# Side-chain changes in a nanobody designed against a bacterial histidine kinase-like protein

Target, a bacterial signal transduction histidine kinase-like protein (possibly a single domain of it): METCPWVVNPHHAAARSRRPRILAADDDPDMRHILLAWLSPRHEIHVLADGEALLDAATEELPDLAIVDVHMPGADGWRVLSELRLRAGPRRMRVLILSGSVDDLEFLAHEDSGADGFLMKPVTRETLLRHVDSLLS

Starting binder, a 118-residue nanobody (VHH): QVQLQESGGGLVQAGGSLRLSCAASGTIGNIFIMGWYRQAPGKERELVAGIFSFDITIYADSVKSRFTISRDNAKNTVYLQMNSLKPEDTAVYYCAAKRIGGDRRFYWGQGTQVTVSS

Folding the sequences together gives this model.
Amino acid sequence: METCPWVVNPHHAAARSRRPRILAADDDPDMRHILLAWLSPRHEIHVLADGEALLDAATEELPDLAIVDVHMPGADGWRVLSELRLRAGPRRMRVLILSGSVDDLEFLAHEDSGADGFLMKPVTRETLLRHVDSLLS
Amino acid sequence: QVQLQESGGGLVQAGGSLRLSCAASGTIGNIFIMGWYRQAPGKERELVAGIFSFDITIYADSVKSRFTISRDNAKNTVYLQMNSLKPEDTAVYYCAAKRIGGDRRFYWGQGTQVTVSS
């Protein structure tokens, strides 16, 4: 609860000391541009071209949210999801899967998938932001 | 906590139809997936049909074109319309749901028996 915009409440300041950190991976440069443009106003976002780059970034610091395209060259998104779940252990981290194919959805219906959310491409700004807000809350 | 209540199971002759309903209540939040799973005696539980965010649906190959999953967003209720039923469809049908976020666990209903007689 904010009582004055110029007075820093220690509890309030600690709860708002940093922007959520998002790592996103997609091999489509147009999708990377869109993700950056839509998410950067309110998030610390890093957009990567492949899953290995995303895993390298996560090794330095786990994100609050990973956004992973299922089908990428090098390391596919299902392997990236599995590896991120292993590295996070008990720590809070969410994973949002992006897919262009309904054939991928059967995997997501299993209890062990590890995904926290899903969006089918093409995405809109409104649906992406709504899912991101829900996952980070 | 999400609570799921199934209804609509029963005994039906081959070629007949049934409609299952699953109402979700409690702390529902945003739903990742709701769906129907079935387990026949001596077999593993298998996905029958699922509905994801934005009404994207999936079906097991064995039920495509015969079963239709749908959703009433205002009631947080999911339906499974089962047409052209076969004896092979005999099973306990379970409703399940997974929230976006949360602990990634599925919440399960208690199941409803569907028996298709020849």
């Amino acid at each position: 609860m904010e009582t004055c915009p110029w007075v820093v409440n220690p509890h309030h300041a600690a709860a708002r000391s940093r922007r959520p950190r998002i790592l996103a991976a997609d091999d489509d440069p147009d999708m990377r541009h869109i993700l950056l443009a839509w998410l950067s106003p309110r998030h610390e976002i890093h957009v990567l071209a492949d899953g290995e780059a995303l895993l390298d970034a996560a090794t330095e610091e786990l994100p609050d949210l990973a956004i992973v395209d299922v089908h990428m060259p090098g390391a596919d998104g299902w392997r990236v999801l599995s590896e991120l779940r292993l590295r996070a252990g008990p720590r809070r981290m969410r994973v949002l899967i992006l897919s262009g194919s309904v054939d991928d959805l059967e995997f997501l219906a299993h209890e062990d998938s590890g995904a926290d959310g899903f969006l089918m491409k093409p995405v809109t700004r409104e649906t992406l932001l709504r899912h991101v807000d829900s996952l980070l809350s | 906590q999400v609570q799921l209540q199934e209804s609509g199971g029963g005994l039906v002759q081959a070629g007949g139809s049934l409609r299952l309903s699953c109402a979700a209540s409690g702390t529902i939040g945003n739903i990742f997936i709701m769906g129907w799973y079935r387990q026949a005696p001596g077999k593993e539980r298998e996905l029958v049909a699922g509905i994801f965010s934005f009404d994207i649906t999936i079906y097991a190959d064995s039920v495509k074109s015969r079963f239709t999953i749908s959703r009433d967003n205002a009631k947080n209720t999911v339906y499974l319309q089962m047409n052209s039923l076969k004896p092979e469809d005999t099973a306990v049908y379970y409703c399940a749901a997974k929230r976006i976020g949360g602990d990634r666990r599925f919440y399960w209903g208690q199941g409803t028996q569907v028996t298709v007689s020849s």

The site combines a hydrophobic patch with a charged rim. On the target, helical Leu105, Leu108 and Ala109 join strand residues Phe118 and Met120, while another helix supplies His131, Ser134 and Leu135. The rim includes target Arg85, Arg94, Glu111 and Asp116. The binder engages this surface through its three complementarity-determining loops (CDRs) and part of its framework.

All structures and changes in binding described here are predictions, not measurements. Numbering is sequential along each chain and follows no antibody scheme. Each mutant is made from and compared with the current lead, initially the starting binder.

## 1. p.Phe54Tyr

Binder Phe54, in CDR2, rests against target Thr127 and His131. In silico, the affinity of p.Phe54Tyr is on par with the current lead, which stays in place.

The tyrosine keeps His131 and trades Thr127 for target Phe118 and Leu119, while binder Arg45 gains a salt bridge to target Glu111. The position appears to tolerate a hydroxyl on the ring without profiting from it.

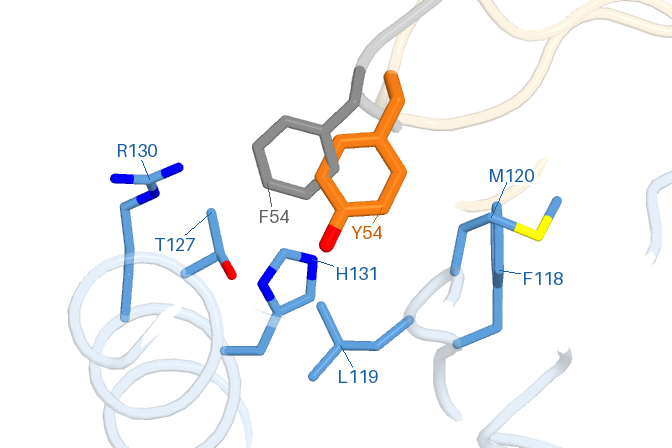
p.Phe54Tyr near target Phe118, Leu119, Thr127 and His131, with the old side chain gray, the new one orange and target residues blue. Here and below, any dashes link polar atoms that lie close in one sampled model; a bond that most other predictions lack is treated as absent in the text.

## 2. p.Ser53Lys/p.Ile56His/p.Phe106Ile

In CDR2, Ser53 grazes target His131 and Ile56 lies on target Leu105, Phe118 and Met120. In CDR3, Phe106 covers target Ala109, His110 and Glu111. According to the prediction, these changes make the binder worse at holding the target.

No reliable bound arrangement emerges. A polar histidine may suit the hydrophobic patch poorly, but its effect cannot be separated from the others.

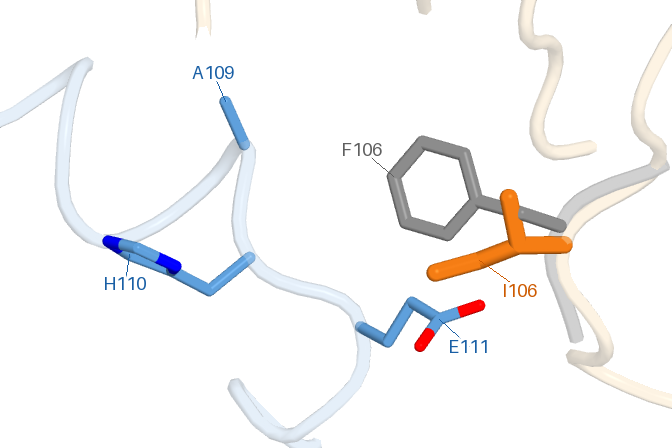
p.Phe106Ile, overlaid on the earlier design's pose, beside target Ala109, His110 and Glu111.

## 3. p.Phe52Tyr/p.Ser53His/p.Phe54Leu

These changes span consecutive CDR2 residues. Phe52 sits against target Leu105, Leu108 and Phe118, Ser53 brushes target His131, and Phe54 meets target Thr127 and His131. Predicted affinity for the target worsens sharply.

The mutant cannot be placed with confidence. It adds polarity at the hydrophobic patch, enlarges a small residue and removes an aromatic ring, any of which could contribute.

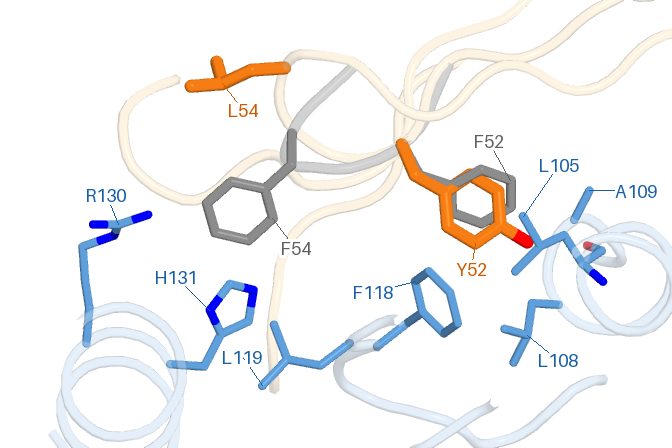
p.Phe52Tyr and p.Phe54Leu, overlaid on the earlier design's pose, with target Leu105, Leu108, Phe118 and His131.

## 4. p.Ile33Val

Binder Ile33, in CDR1, contacts target Ala109. Modelling p.Ile33Val suggests poorer binding to the target.

The bound geometry becomes uncertain. Valine keeps the branched, nonpolar character but is one carbon shorter, so it may fail to reach a partner as small as alanine.

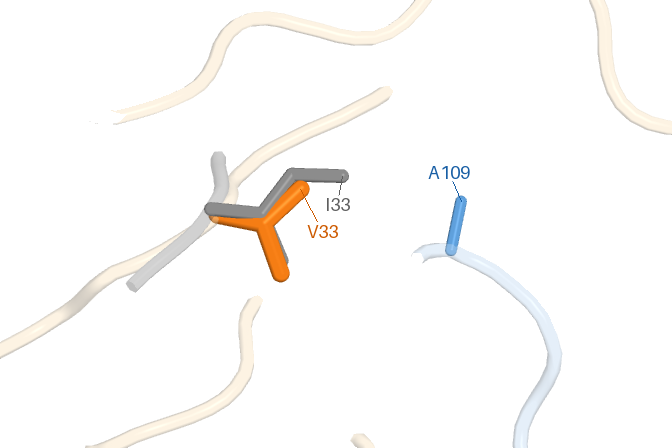
p.Ile33Val next to target Ala109.

## 5. p.Phe32Arg/p.Ile58Val/p.Ile100Asn

Phe32 in CDR1 lies across target Leu108 and the stretch from Ala115 to Phe118. Ile58 in CDR2 touches target Leu105, and Ile100 in CDR3 touches target Leu135. In silico, this mutant's affinity falls far below that of the current lead.

No dependable complex is obtained. Each change replaces a hydrophobic side chain with a charged, smaller or polar one, and the combined loss of nonpolar packing is a plausible cause.

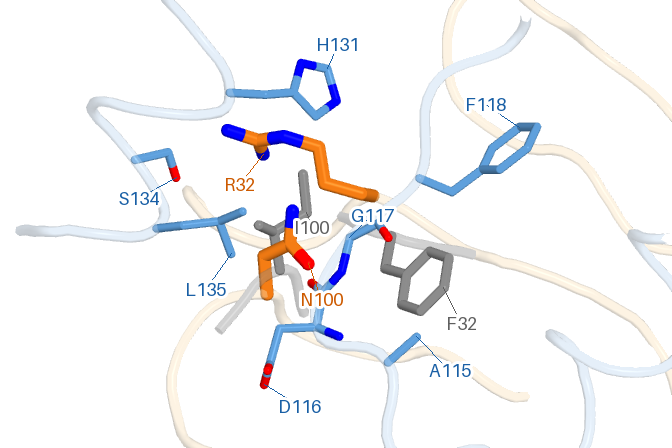
p.Phe32Arg and p.Ile100Asn, overlaid on the earlier design's pose, near target Ala115 to Phe118 and Leu135.

## 6. p.Phe54Asp

The ring of binder Phe54 contacts target Thr127 and His131. According to the prediction, p.Phe54Asp makes the binder worse at holding the target.

Its placement is unresolved. Since tyrosine is tolerated here, the likely problem is the loss of a broad ring, the arrival of a negative charge, or both.

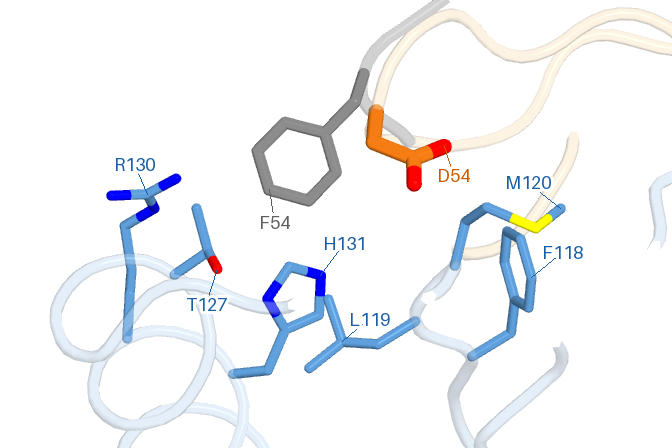
p.Phe54Asp with target Phe118, Leu119, Thr127 and His131.

## 7. p.Phe52Tyr

Binder Phe52, which nestles against target Leu105, Leu108 and Phe118, now changes alone. Computed affinity for the target worsens greatly.

The model gives no trustworthy binding mode. The added hydroxyl probably finds neither room nor a hydrogen-bond partner among these nonpolar side chains. This change could by itself account for mutant 3, and it shows that a substitution tolerated at position 54 can be costly close by.

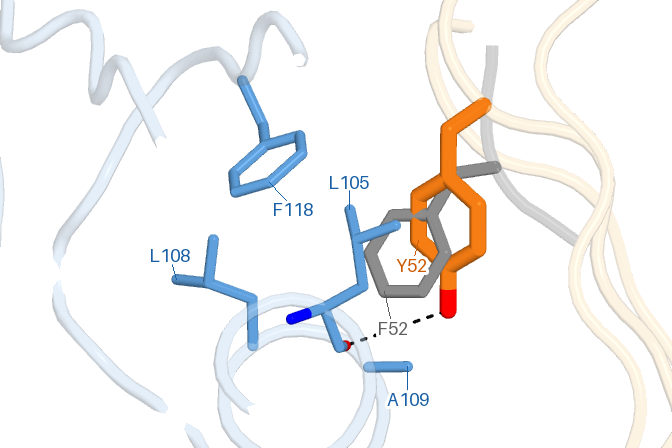
p.Phe52Tyr among target Leu105, Leu108, Ala109 and Phe118.

## 8. p.Gly101Ser

Binder Gly101, in CDR3, forms a backbone-to-backbone hydrogen bond with target Asp116. Modelling p.Gly101Ser suggests weaker binding.

The complex is no longer well defined. Serine can make the same backbone bond in principle, so the cost may come from crowding or from a loop conformation that only glycine adopts easily.

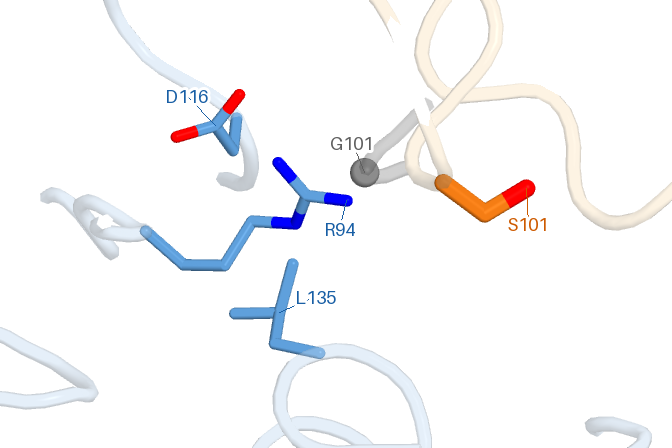
p.Gly101Ser near target Arg94, Asp116 and Leu135.

## 9. p.Ser53Tyr/p.Arg99Lys/p.Phe106Leu

Binder Ser53 makes marginal contact with target His131, Arg99 in CDR3 has no consistent partner on the target, and Phe106 lies over target Ala109 to Glu111. In silico, affinity declines steeply relative to the current lead.

No convincing pose results. Tyrosine may be too bulky for position 53, but every mutant altering Ser53 carries other changes, so the cause remains open.

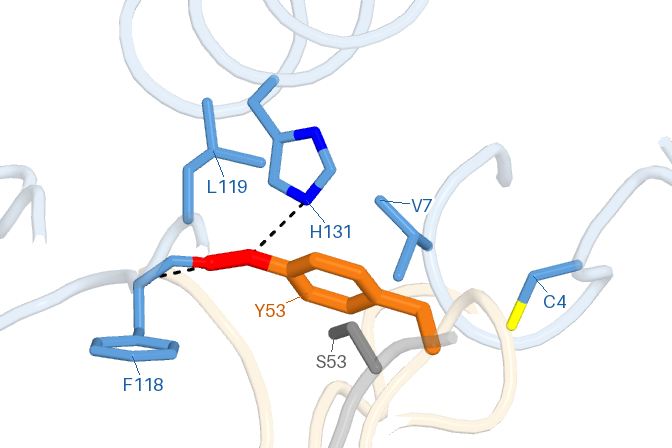
p.Ser53Tyr with target Cys4, Val7, Phe118, Leu119 and His131.

## 10. p.Phe32Trp/p.Ile56Leu/p.Ile100Leu

Binder Phe32 covers target Leu108 and Ala115 to Phe118, Ile56 meets target Leu105, Phe118 and Met120, and Ile100 contacts target Leu135. According to the prediction, these changes make the binder better at holding the target. The mutant becomes the current lead, and all three are carried forward.

Trp32 retains the phenylalanine's partners and adds a hydrogen bond to the target Asp116 backbone, presumably through its indole NH. Leu56 keeps the same neighbors, while Leu100 extends its reach to target Val8, His131 and Ser134.

Elsewhere, binder Arg45 forms a salt bridge with target Glu111, binder Asn73 hydrogen-bonds to target Trp6, and binder Ile58 reaches target Glu106. Losses include the contact of binder Phe54 with His131 and the bond from binder Gly101 to Asp116. Better-fitting hydrophobic side chains probably underlie the gain, although this comparison cannot divide the credit.

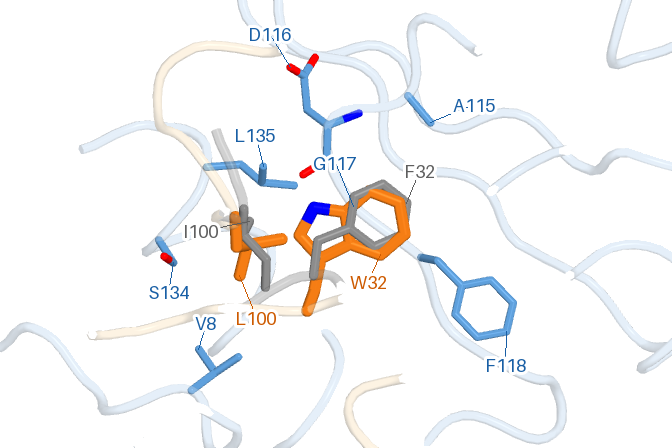
p.Phe32Trp and p.Ile100Leu with target Val8, Ala115 to Phe118, Ser134 and Leu135.

## 11. p.Phe52Met

In the new lead, binder Phe52 still abuts target Leu105, Leu108 and Phe118. With p.Phe52Met, predicted affinity for the target worsens markedly.

The binder cannot be positioned reliably. Methionine is nonpolar but flexible and lacks a flat face. Together with the tyrosine result, this suggests that the patch needs the particular shape of an unsubstituted phenyl ring.

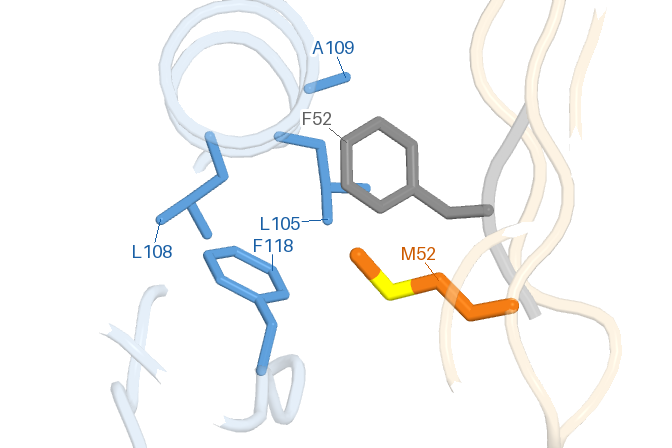
p.Phe52Met facing target Leu105, Leu108, Ala109 and Phe118.

## 12. p.Phe52Glu/p.Ile58Met/p.Leu100Ile

Binder Phe52 occupies the hydrophobic patch, Ile58 touches target Leu105 and Glu106, and Leu100 contacts target Val8, His131, Ser134 and Leu135. Modelling these changes suggests much poorer binding to the target.

The mutant has no well-supported pose. Burying a carboxylate at position 52 is the leading suspect, given that milder replacements there are already costly. Little can be concluded about the other changes.

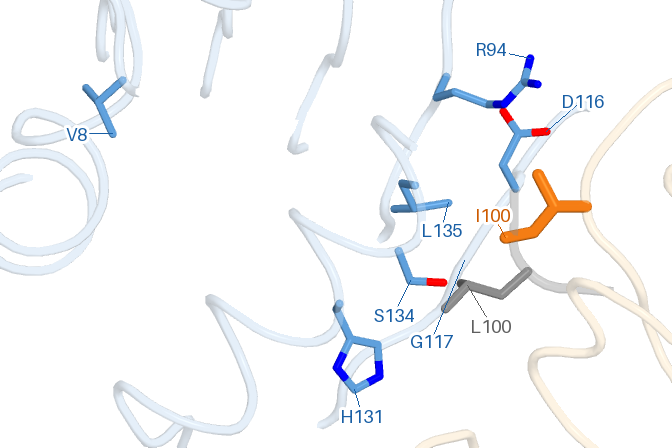
p.Leu100Ile near target Val8, His131, Ser134 and Leu135.

## 13. p.Gly102Tyr

Binder Gly102, in CDR3, hydrogen-bonds through its backbone to target Arg94. In silico, the affinity of p.Gly102Tyr drops well below that of the current lead.

The docked arrangement is uncertain. A large ring may obstruct the backbone's approach to the arginine or distort the loop, echoing the result at neighboring Gly101.

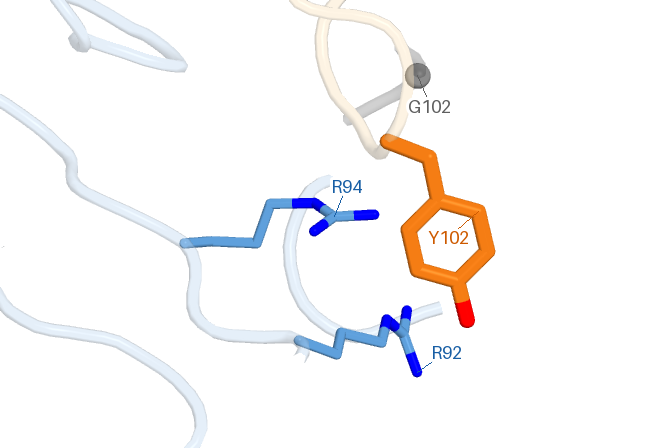
p.Gly102Tyr beside target Arg92 and Arg94.

## 14. p.Phe106Gly

In the current lead, binder Phe106 contacts only target Glu111. According to the prediction, p.Phe106Gly makes the binder better at holding the target, and this mutant takes over as the lead.

Gly106 makes no lasting contact with the target. Binder Lys98 moves its hydrogen bond from the backbone of target Ala115 to that of Glu111, and binder Arg104 regains contact with target Gly114. Meanwhile, binder Trp32 loses target Leu108 and binder Leu56 loses target Phe118.

These exchanges do not clearly explain the gain. Removing the ring may let CDR3 settle more comfortably. Isoleucine and leucine appear here only alongside other changes, so they do not test that idea.

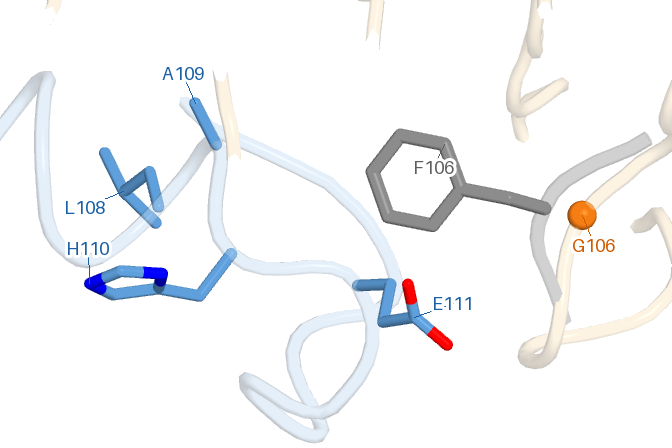
p.Phe106Gly with target Leu108, Ala109, His110 and Glu111.

## 15. p.Phe52Met

This change is repeated in the lead carrying Gly106, where binder Phe52 remains against target Leu105, Leu108 and Phe118. Computed affinity for the target worsens severely.

Once more, no credible pose is found. The apparent need for a rigid phenyl ring persists despite the change in CDR3.

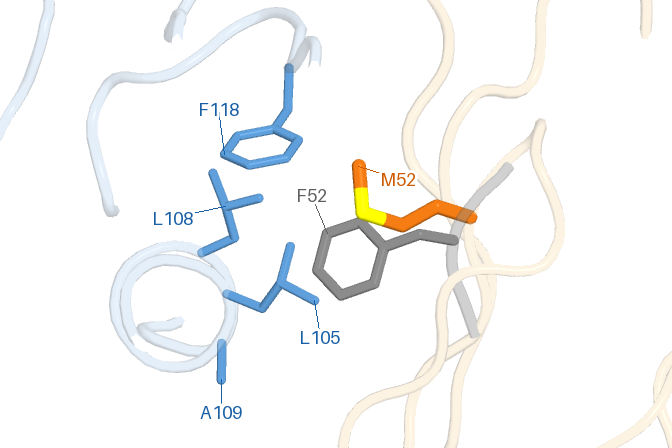
p.Phe52Met with target Leu105, Leu108, Ala109 and Phe118.

## 16. p.Ile58Thr

Binder Ile58 now lies against target Leu105 and Ala109. Modelling p.Ile58Thr suggests better binding to the target, and the change is carried into the new lead.

Thr58 keeps Leu105, exchanges Ala109 for target Glu106, and hydrogen-bonds to the Glu106 backbone. Threonine is branched like isoleucine but carries a hydroxyl, which probably suits this boundary between nonpolar and polar surface. The predicted gain comes even though binder Asp61 now sits near the like-charged Glu106.

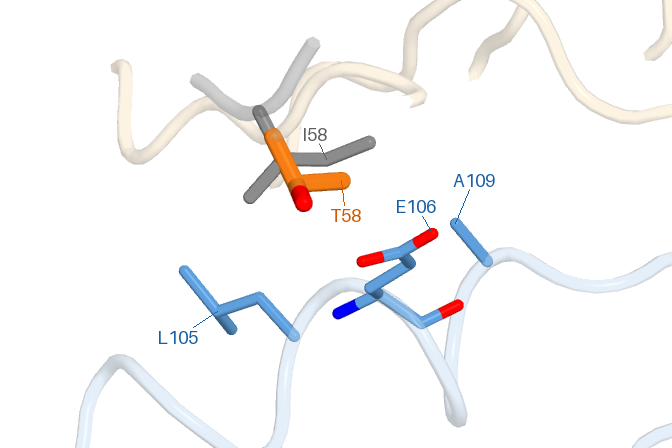
p.Ile58Thr against target Leu105, Glu106 and Ala109.

## 17. p.Trp32Phe

Binder Trp32 spans target Ala115 to Phe118 and hydrogen-bonds to the Asp116 backbone. In silico, restoring the original phenylalanine reduces affinity substantially relative to the current lead.

The revertant yields no secure placement. Phenylalanine is smaller and has no side-chain hydrogen-bond donor, either of which may matter. This isolates tryptophan as important in the present background, without showing how much it contributed to mutant 10.

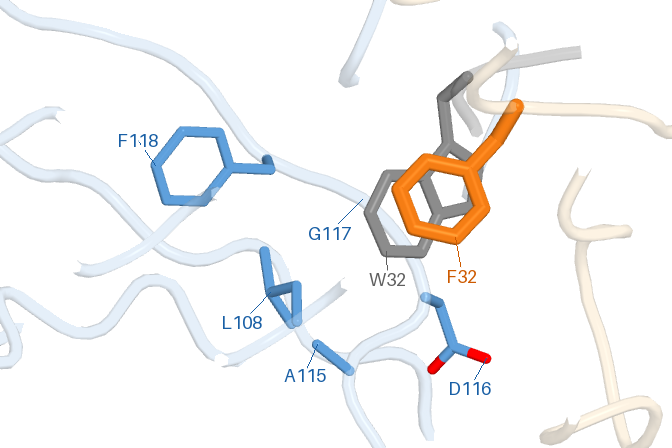
p.Trp32Phe near target Leu108 and Ala115 to Phe118.

## 18. p.Thr58Pro

Binder Thr58 touches target Leu105 and Glu106 and bonds to the latter's backbone. According to the prediction, p.Thr58Pro makes the binder far worse at holding the target.

Pro58 retains only Leu105. Binder Lys98 shifts its hydrogen bond from the backbone of target Glu111 to that of His110, while binder Leu56 and Arg104 pick up target Leu105 and Asp116, respectively. Losing the hydroxyl is probably only part of the cost, since isoleucine also lacks one; proline may additionally distort the CDR2 backbone.

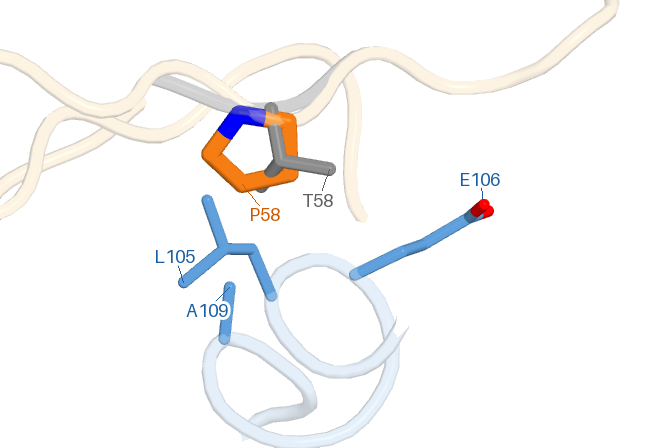
p.Thr58Pro with target Leu105, Glu106 and Ala109.

## The best design and what the target favors

The best design is mutant 16, which carries p.Phe32Trp/p.Ile56Leu/p.Ile58Thr/p.Ile100Leu/p.Phe106Gly. Its predicted binding is far better than that of the starting binder, and its interface is modelled with confidence.

Final sequence: QVQLQESGGGLVQAGGSLRLSCAASGTIGNIWIMGWYRQAPGKERELVAGIFSFDLTTYADSVKSRFTISRDNAKNTVYLQMNSLKPEDTAVYYCAAKRLGGDRRGYWGQGTQVTVSS

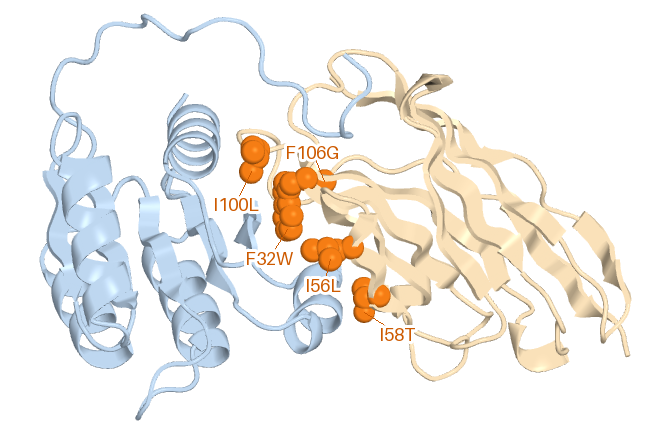
The whole final complex, with the target pale blue, the binder pale orange and side chains that differ from the start as orange spheres.

The predictions favor an interface built on two aromatic binder residues: phenylalanine at 52, against target Leu105, Leu108, Ala109 and Phe118, and tryptophan at 32, covering target Ala115 to Phe118 and bonding to the Asp116 backbone. Around them, they favor isoleucine at 33 to reach target Ala109 and threonine at 58 to combine packing with a bond to the target Glu106 backbone. Leucines at 56 and 100 meet target Met120 and the helix bearing His131 to Leu135, although neither is tested alone.

In CDR3, the predictions favor glycine at 101 and 102, whose backbones bond to target Arg94 in the final model, and glycine over phenylalanine at 106. Binder Arg45 and Lys98 provide polar links to target Glu111, but their importance is untested.

The predictions disfavor even conservative replacements of binder Phe52, smaller side chains at 32 and 33, aspartate at 54, proline at 58, and added side chains at 101 or 102. Overall, they favor closely fitted nonpolar groups on the hydrophobic patch and hydrogen-bond donors where the target's backbone lies within reach.